# Design review: a minibinder against a bacterial DUF2004 domain-containing protein

The starting design was an 87-residue minibinder that met its target, a bacterial DUF2004 domain-containing protein, mainly through helix 1 and strand 5.

Target sequence: MKKNITYFGEVEINSSQEYNEGQIVIDNRQIKLDLNFYDGMPEYDWVAEYENYIKDLEQHKADVEAAIRADYEDGGDVKEYVDFHLEELDASIIDKVLVGTDASKSKEERLLTALKLKRIGFYPGNENYAVWDYTIGREIADMVVVINTDKTGKINYVTWES

Starting binder sequence: MSVIAAFLLNGEAYAVTKDGKVLKVSKETLSRFSARKLPKPLDKSKIKSISADVEDSKNGKKTIYYLIVNYDGKEYIYIRRIPKDLQ

Predicted starting complex, target first:
Amino acid sequence: MKKNITYFGEVEINSSQEYNEGQIVIDNRQIKLDLNFYDGMPEYDWVAEYENYIKDLEQHKADVEAAIRADYEDGGDVKEYVDFHLEELDASIIDKVLVGTDASKSKEERLLTALKLKRIGFYPGNENYAVWDYTIGREIADMVVVINTDKTGKINYVTWES
Amino acid sequence: MSVIAAFLLNGEAYAVTKDGKVLKVSKETLSRFSARKLPKPLDKSKIKSISADVEDSKNGKKTIYYLIVNYDGKEYIYIRRIPKDLQ
Repeated sequence: MKKNITYFGEVEINSSQEYNEGQIVIDNRQIKLDLNFYDGMPEYDWVAEYENYIKDLEQHKADVEAAIRADYEDGGDVKEYVDFHLEELDASIIDKVLVGTDASKSKEERLLTALKLKRIGFYPGNENYAVWDYTIGREIADMVVVINTDKTGKINYVTWES
Repeated sequence: MSVIAAFLLNGEAYAVTKDGKVLKVSKETLSRFSARKLPKPLDKSKIKSISADVEDSKNGKKTIYYLIVNYDGKEYIYIRRIPKDLQ
């Protein structure tokens, strides 16, 4: 049985398929979406759960980006990410990443604001429901800043990983 | 912490550390790694080996997993940093 799921198109609902890809455009940038069923599809109405999350996506994105800033200001994993890349990347690469950022700000602030959403992974049936990946460019940096939310958009944690 | 052995059991990955602990690479971790780095669609039969190393983050609040996956003869490296209270 197939069902049309916003941004994913037709998805086989009662299959053993563990991974589905979709996409959305935000601020003229293509963002990858994926649905993940590593423990099988849940028995509850996970489609409705996903559609409710997507309905509020703009608010969730605002909350996620506020969490990134808060983690940075608290000296957390986002600050570690920024400091690591300013130290380890060639100056010419840093200059390219900072193009279009506010030149009146510190390099740290500019790199922080250069983080852009790349991907949102959905994990129906898990309390760690949505995984938001932010990057300065995957071709430049293997690591991403990660924000995890529950199905209501509440922030579970902020980290960085590859 | 050094991994001295790694193995697959029923399609799930395990690592044995030098201090004798057995660590399971969660299905969630493998799924996140697959979504970011492995070829799509994922063919689990092409996973030839997984090795792992584990350490604490600088502030001690997270566990850092370093995974090396041999997929169809090519090595892929994944670093996951998981809050300890979620494990």

On the binder's helix 1, K27 rested against target Y38, while R36 formed salt bridges with target D133 and E161. Strand 5 followed the target's C-terminal stretch: binder I79 and R81 made backbone hydrogen bonds to target S162 and T159, and binder R80 paired with target E161. Binder P83 and L86 lay against target Y157, and binder K62 reached from strand 4 to target D77.

All structures and binding effects described here were computed, not measured. Each step edited the parent sequence, meaning the best binder up to that point. Residues belong to the binder unless marked as the target's.

## Strand 5 and the helix 1 flank

Step 1 made I77K in strand 5, where the isoleucine only grazed target S162. The variant was predicted to bind far better and became the parent sequence. K77 also only grazed that serine, but elsewhere R32 gained a hydrogen bond to target N148 and Y78 to target E161, while K62 and R81 lost bonds to the target backbone. The benefit may therefore have been indirect.

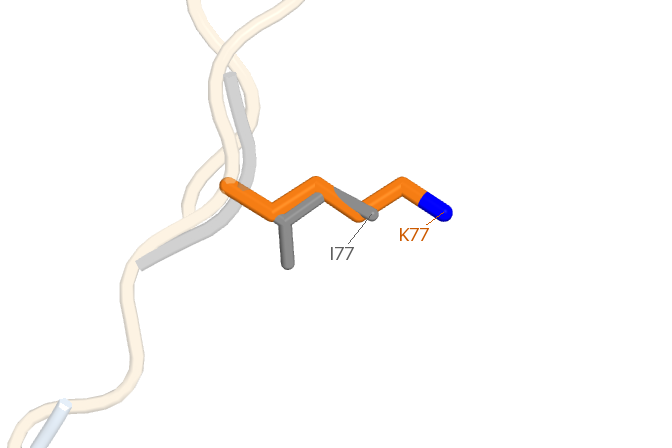
I77K, with the old side chain gray and the new one orange; target residues, blue in close-ups, are too distant to appear here. Here and below, any dashes link polar atoms that lie close in one sampled model; the description keeps to bonds found in a majority of the models.

Step 2 was A35L+K40I+L86P. In helix 1, A35 had a backbone hydrogen bond to target K32, and loop residues K40 and L86 touched target Y19 and Y157. In the prediction, the set fell far short of the parent sequence. The binder shifted, L35 met target Y38 and Y123, and both loop positions lost their partners. No single edit could be blamed.

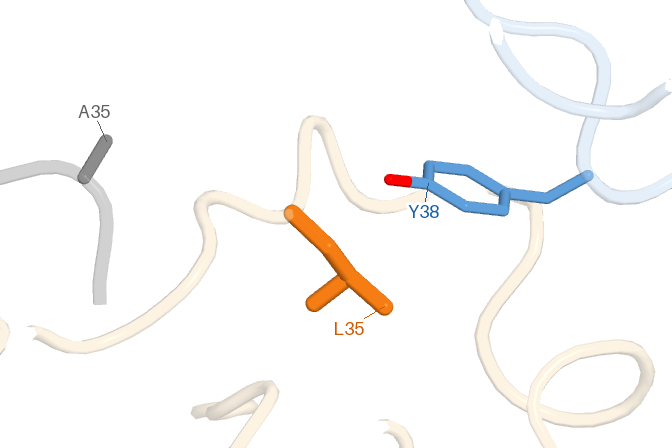
A35L beside target Y38, with the old binder overlaid on the new pose.

Step 3, I82F+P83S, changed two strand 5 residues that touched target Y157, I82 only lightly. Once these edits were made, the binder was expected to grip far more loosely. It took a different pose in which neither residue held a contact, perhaps because the proline ring no longer sat against the tyrosine.

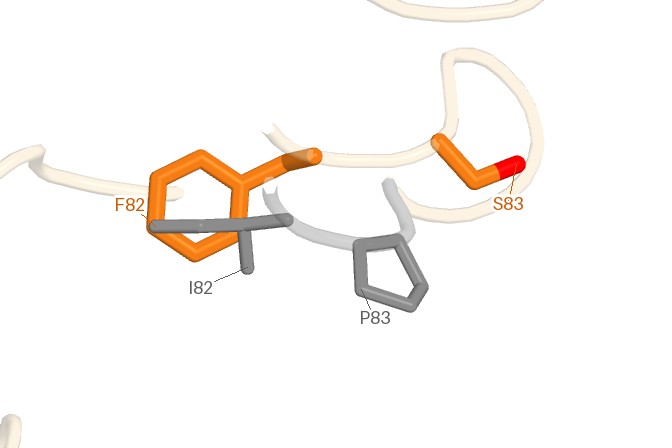
I82F+P83S, with the old binder overlaid on the new pose and no target residue in range.

Step 4 combined K27R+K44Y+I82V. K27 had touched target Y38 and paired with target D39, loop residue K44 had paired with target E18, and I82 had brushed target Y157. Predicted binding was about equal, and the parent sequence stayed. R27 kept the tyrosine contact and took over the salt bridge to target E18, possibly offsetting its loss at Y44. V82 made no lasting contact.

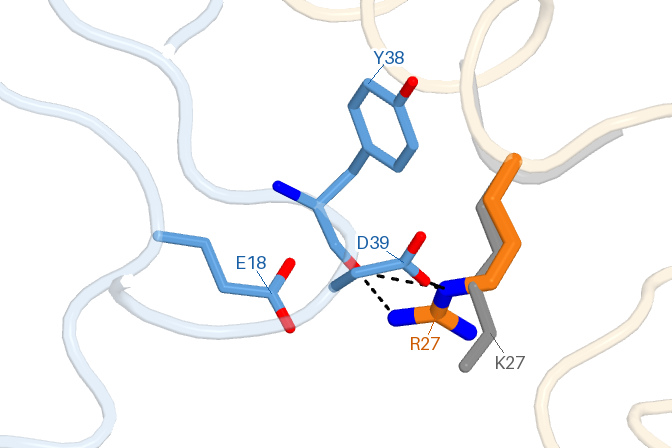
K27R with target E18, Y38 and D39.

## Helix 1 and the contacts at target Y38 and Y157

Step 5, R36V+P83W, replaced the arginine bridging target D133 and E161 and the proline on target Y157. The pair was computed to underperform the parent sequence by a wide margin. The binder could not be placed reliably. Removing a positive charge from between two carboxylates was a plausible cause, but so was the bulky tryptophan.

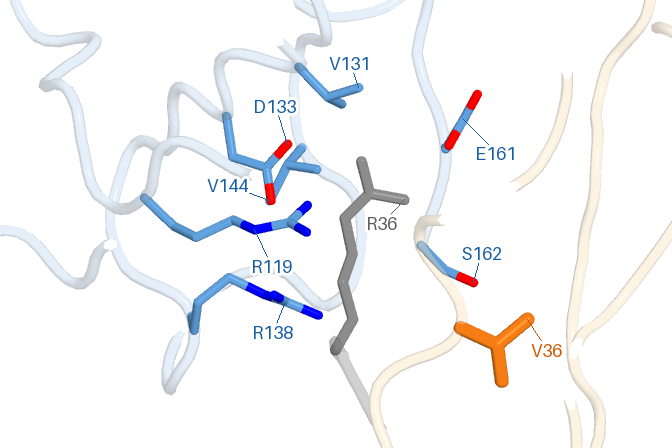
R36V overlaid on the earlier pose, among target residues including R119, D133 and E161.

Step 6, R32E, reversed a helix 1 charge. The arginine had lain on target Y123 and V131, bonded to target N148 and paired with target E161. With the edit made, the modelled grip was about as tight, and the parent sequence was retained. E32 kept the packing, hydrogen-bonded to target Y123 and paired with target R119. This patch of mixed charge apparently offered a partner for either sign.

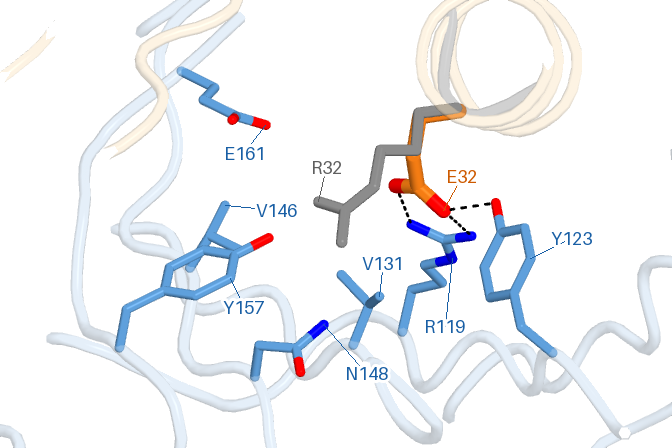
R32E among target residues including R119, Y123, V131, N148 and E161.

Step 7, K27N+P83Y, altered the lysine at target Y38 and D39 and the proline at target Y157. The variant was predicted to bind worse. N27 kept the packing but had a hydrogen bond in place of the salt bridge. Y83 stayed on target Y157 and bonded to the backbone of target V158. Losing either the charge or proline's rigidity could have mattered.

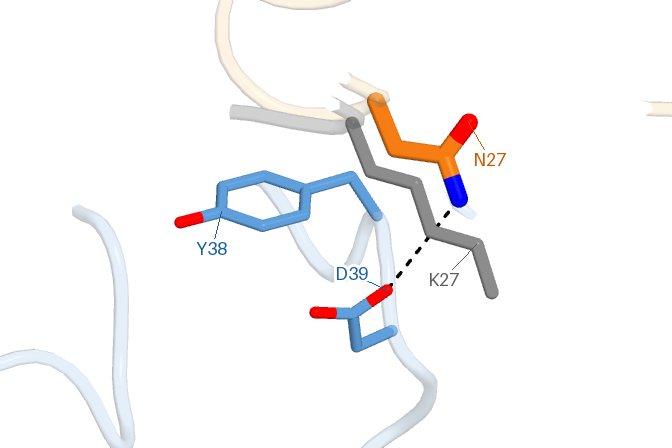
K27N with target Y38 and D39.

Step 8, K27W+P83F, put aromatic rings at the same two tyrosine contacts. This pair ranked below the parent sequence in predicted binding. The pose moved: W27 lay on target Y38 and bonded to its backbone, F83 had no stable partner, and R32 lost its salt bridge to target E161. Larger rings seemed a poor way to add useful packing here.

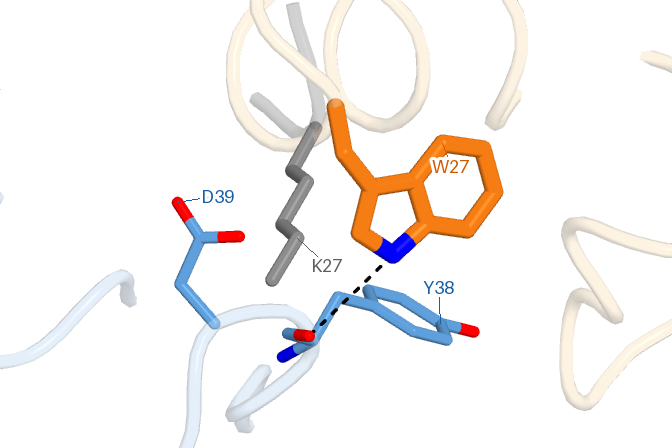
K27W with target Y38 and D39.

Step 9, R32Q, neutralized the arginine that contacted target Y123, V131, N148 and E161. After this edit, the expected grip was far looser. Q32 held no persistent contact. Since the similarly sized glutamate had been tolerated, the position probably needed a charge to anchor it.

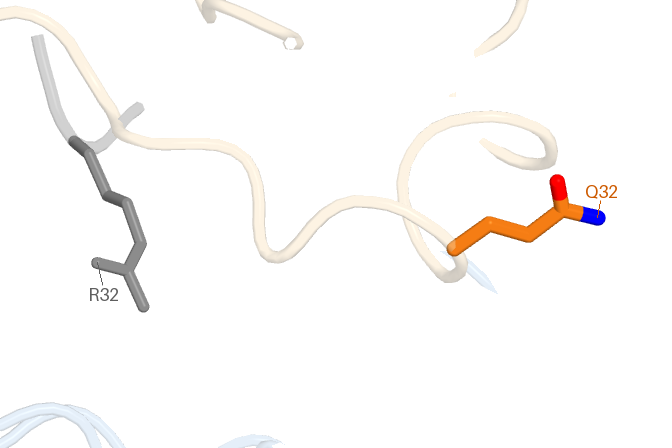
R32Q, with the old binder overlaid on the new pose and no target residue near enough to draw.

Step 10 tested K27R alone, at the contact with target Y38 and D39. The variant was predicted to bind about equally and was not carried forward. Arginine preserved both the packing and the salt bridge, as might be expected of another long, positive side chain.

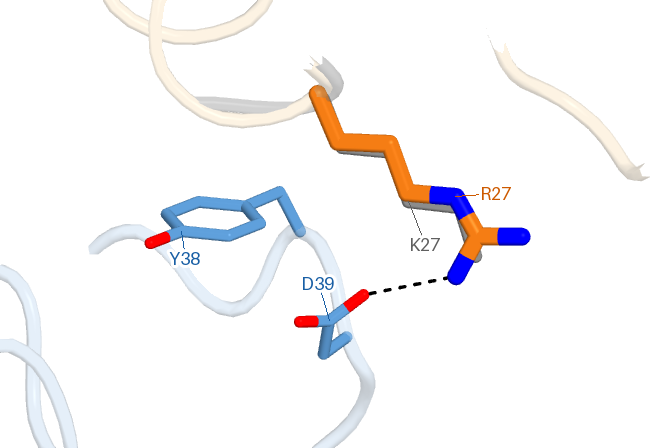
K27R with target Y38 and D39.

Step 11 was K27W+A35I+I79M. K27 had engaged target Y38 and D39, A35 target K32, and I79 target M143 and S162. The set's computed standing was far below the parent sequence. In a shifted pose, M79 kept its backbone bonds but packed against target W160 and E161 instead of M143. W27 lacked the salt bridge, and the I35 backbone bonded to target Y123. Both enlargements of A35 had accompanied a shift, suggesting crowding, though neither was tested alone.

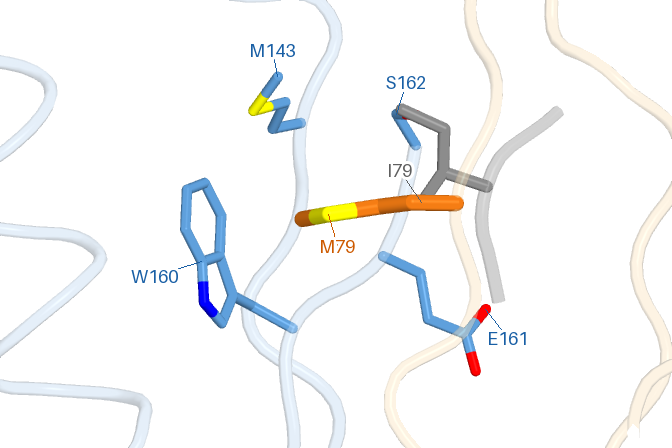
I79M with target M143, W160, E161 and S162.

## Strands 4 and 5 and the binder's tail

Step 12 made Y66R+L86E. Y66, in strand 4, had no regular target contact, and L86 rested on target Y157. With both in place, the binder was expected to grip more tightly, and it became the parent sequence. R66 remained out of contact and E86 still lay on the tyrosine, so the contacts did not explain the gain.

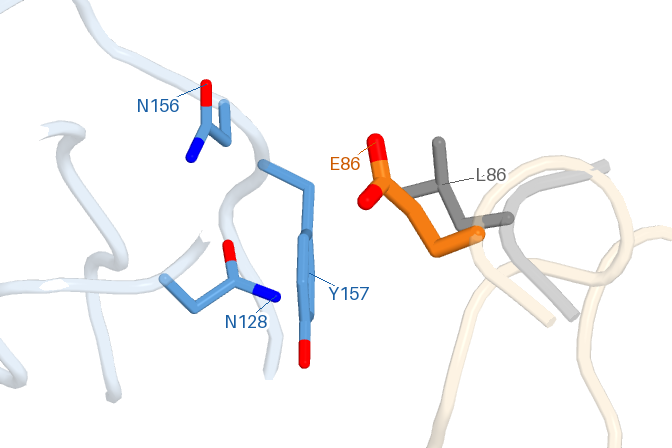
L86E with target N128, N156 and Y157.

Step 13 was E28K+Y78E+R81D. In helix 1, E28 had touched target Y38; in strand 5, Y78 had engaged target E161 and S162, and R81 target T159 and W160. The variant was predicted to bind far worse. No dependable pose emerged. The two new carboxylates may have been repelled by target E161 and D77, although the edits were not separated.

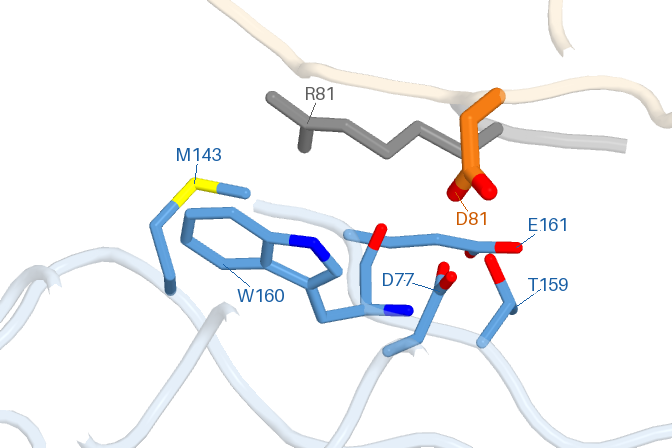
R81D overlaid on the earlier pose, with target D77, M143, T159, W160 and E161.

Step 14, P83V, changed only the proline lying on target Y157. It greatly underperformed the parent sequence in the prediction. V83 lost that contact, as did E86. Valine is also small and nonpolar, so proline's ring shape and backbone constraint were probably what suited this site.

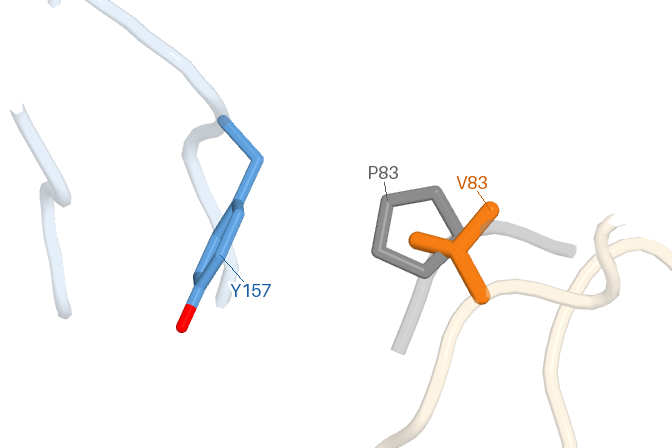
P83V with target Y157.

## Loops and the edges of the interface

Step 15 combined A6P+P39G+L67Y, at two loop positions and one in strand 4, none in steady contact with the target. Once they were made, the modelled grip was tighter, and this became the parent sequence. G39 lightly touched target Y19, E21 and K32, P41 replaced K40 against target Y19, and E86 gained a hydrogen bond to target N128. Glycine may have let the loop resettle, but the credit could not be assigned to one edit.

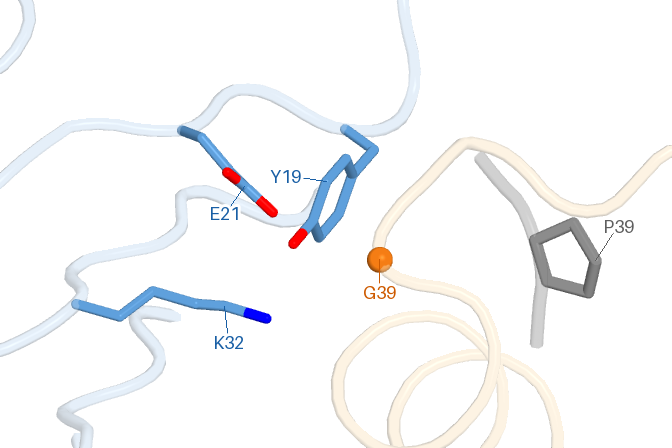
P39G with target Y19, E21 and K32, the old binder overlaid on the new pose.

Step 16 was K62E+K77R+R80P. K62 and R80 had formed salt bridges with target D77 and E161, while K77 had skimmed target D142 and S162. Predicted binding was far worse. E62 hydrogen-bonded to target T159 but faced the like charge of target D77, P80 touched target E161 without a salt bridge, and R77 stayed peripheral. Losing both charge pairs was a likely cause, and proline may also have strained the strand.

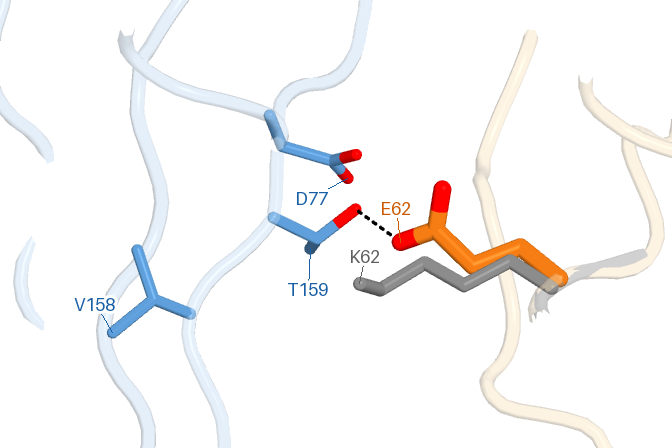
K62E with target D77, V158 and T159.

Step 17, K27M+G39L, replaced the lysine at target Y38 and D39 and the glycine near target Y19, E21 and K32. The pair was computed to trail the parent sequence badly. With no trustworthy pose, the lost charge and a crowded loop both remained possible reasons.

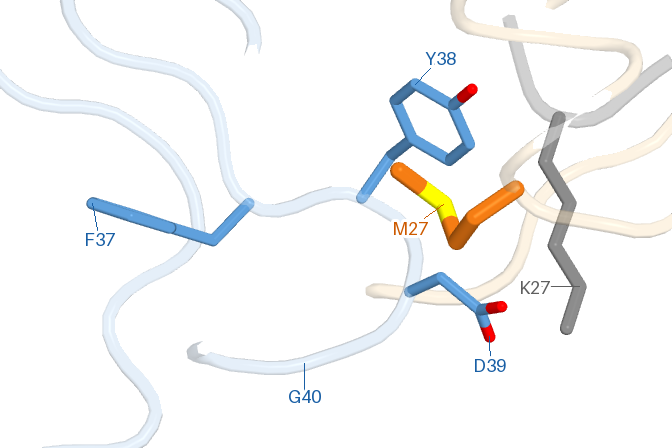
K27M overlaid on the earlier pose, with target F37, Y38, D39 and G40.

Step 18, E28D, shortened the helix 1 side chain resting on target Y38. After the edit, the binder was expected to grip about as tightly, and the parent sequence stayed. D28 kept the contact, suggesting that either acid could reach it.

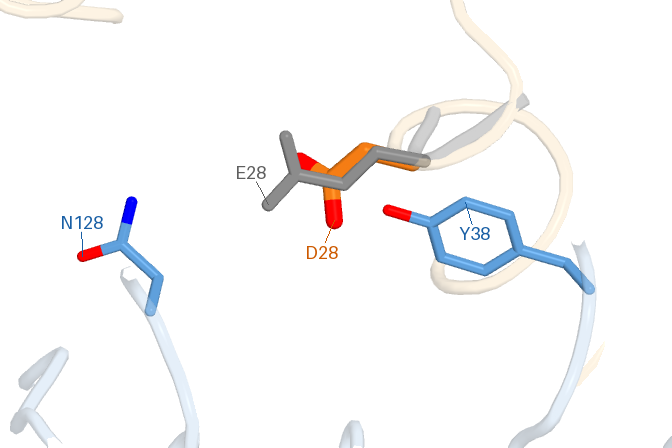
E28D with target Y38 and N128.

## The whole interface

The best design carried A6P+P39G+Y66R+L67Y+I77K+L86E, from steps 1, 12 and 15. It was predicted to bind far better than the start, with a confidently modelled interface.

Final binder sequence: MSVIAPFLLNGEAYAVTKDGKVLKVSKETLSRFSARKLGKPLDKSKIKSISADVEDSKNGKKTIYRYIVNYDGKEYKYIRRIPKDEQ

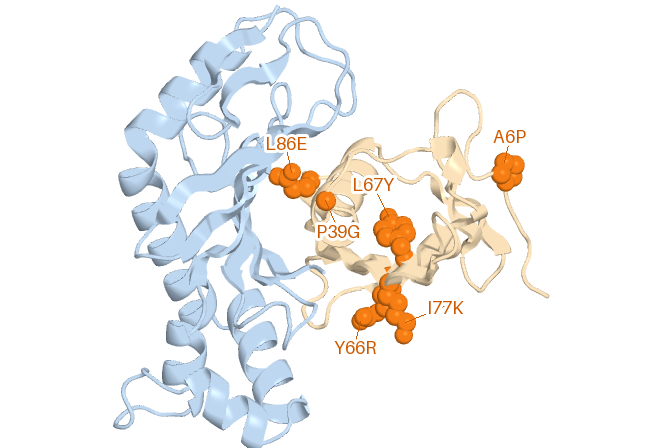
The final complex, with the target pale blue, the binder pale orange and side chains that differ from the start as orange spheres.

The predictions favored keeping the central contacts and editing around them. On helix 1, that meant lysine or arginine at 27 for target Y38 and D39, either acid at 28, and a charged residue at 32. Along strand 5, it meant backbone bonding to the target's C-terminal stretch and proline at 83 against target Y157. Combined edits, which were weaker evidence, also supported a small residue at 35, tyrosine at 78, isoleucine at 79, and positive side chains at 36, 62, 80 and 81 near target D133, D77 and E161. The predictions disfavored neutral glutamine at 32, every tested replacement of P83, and combinations that removed the charge at 27 or placed acids at 62, 78 or 81.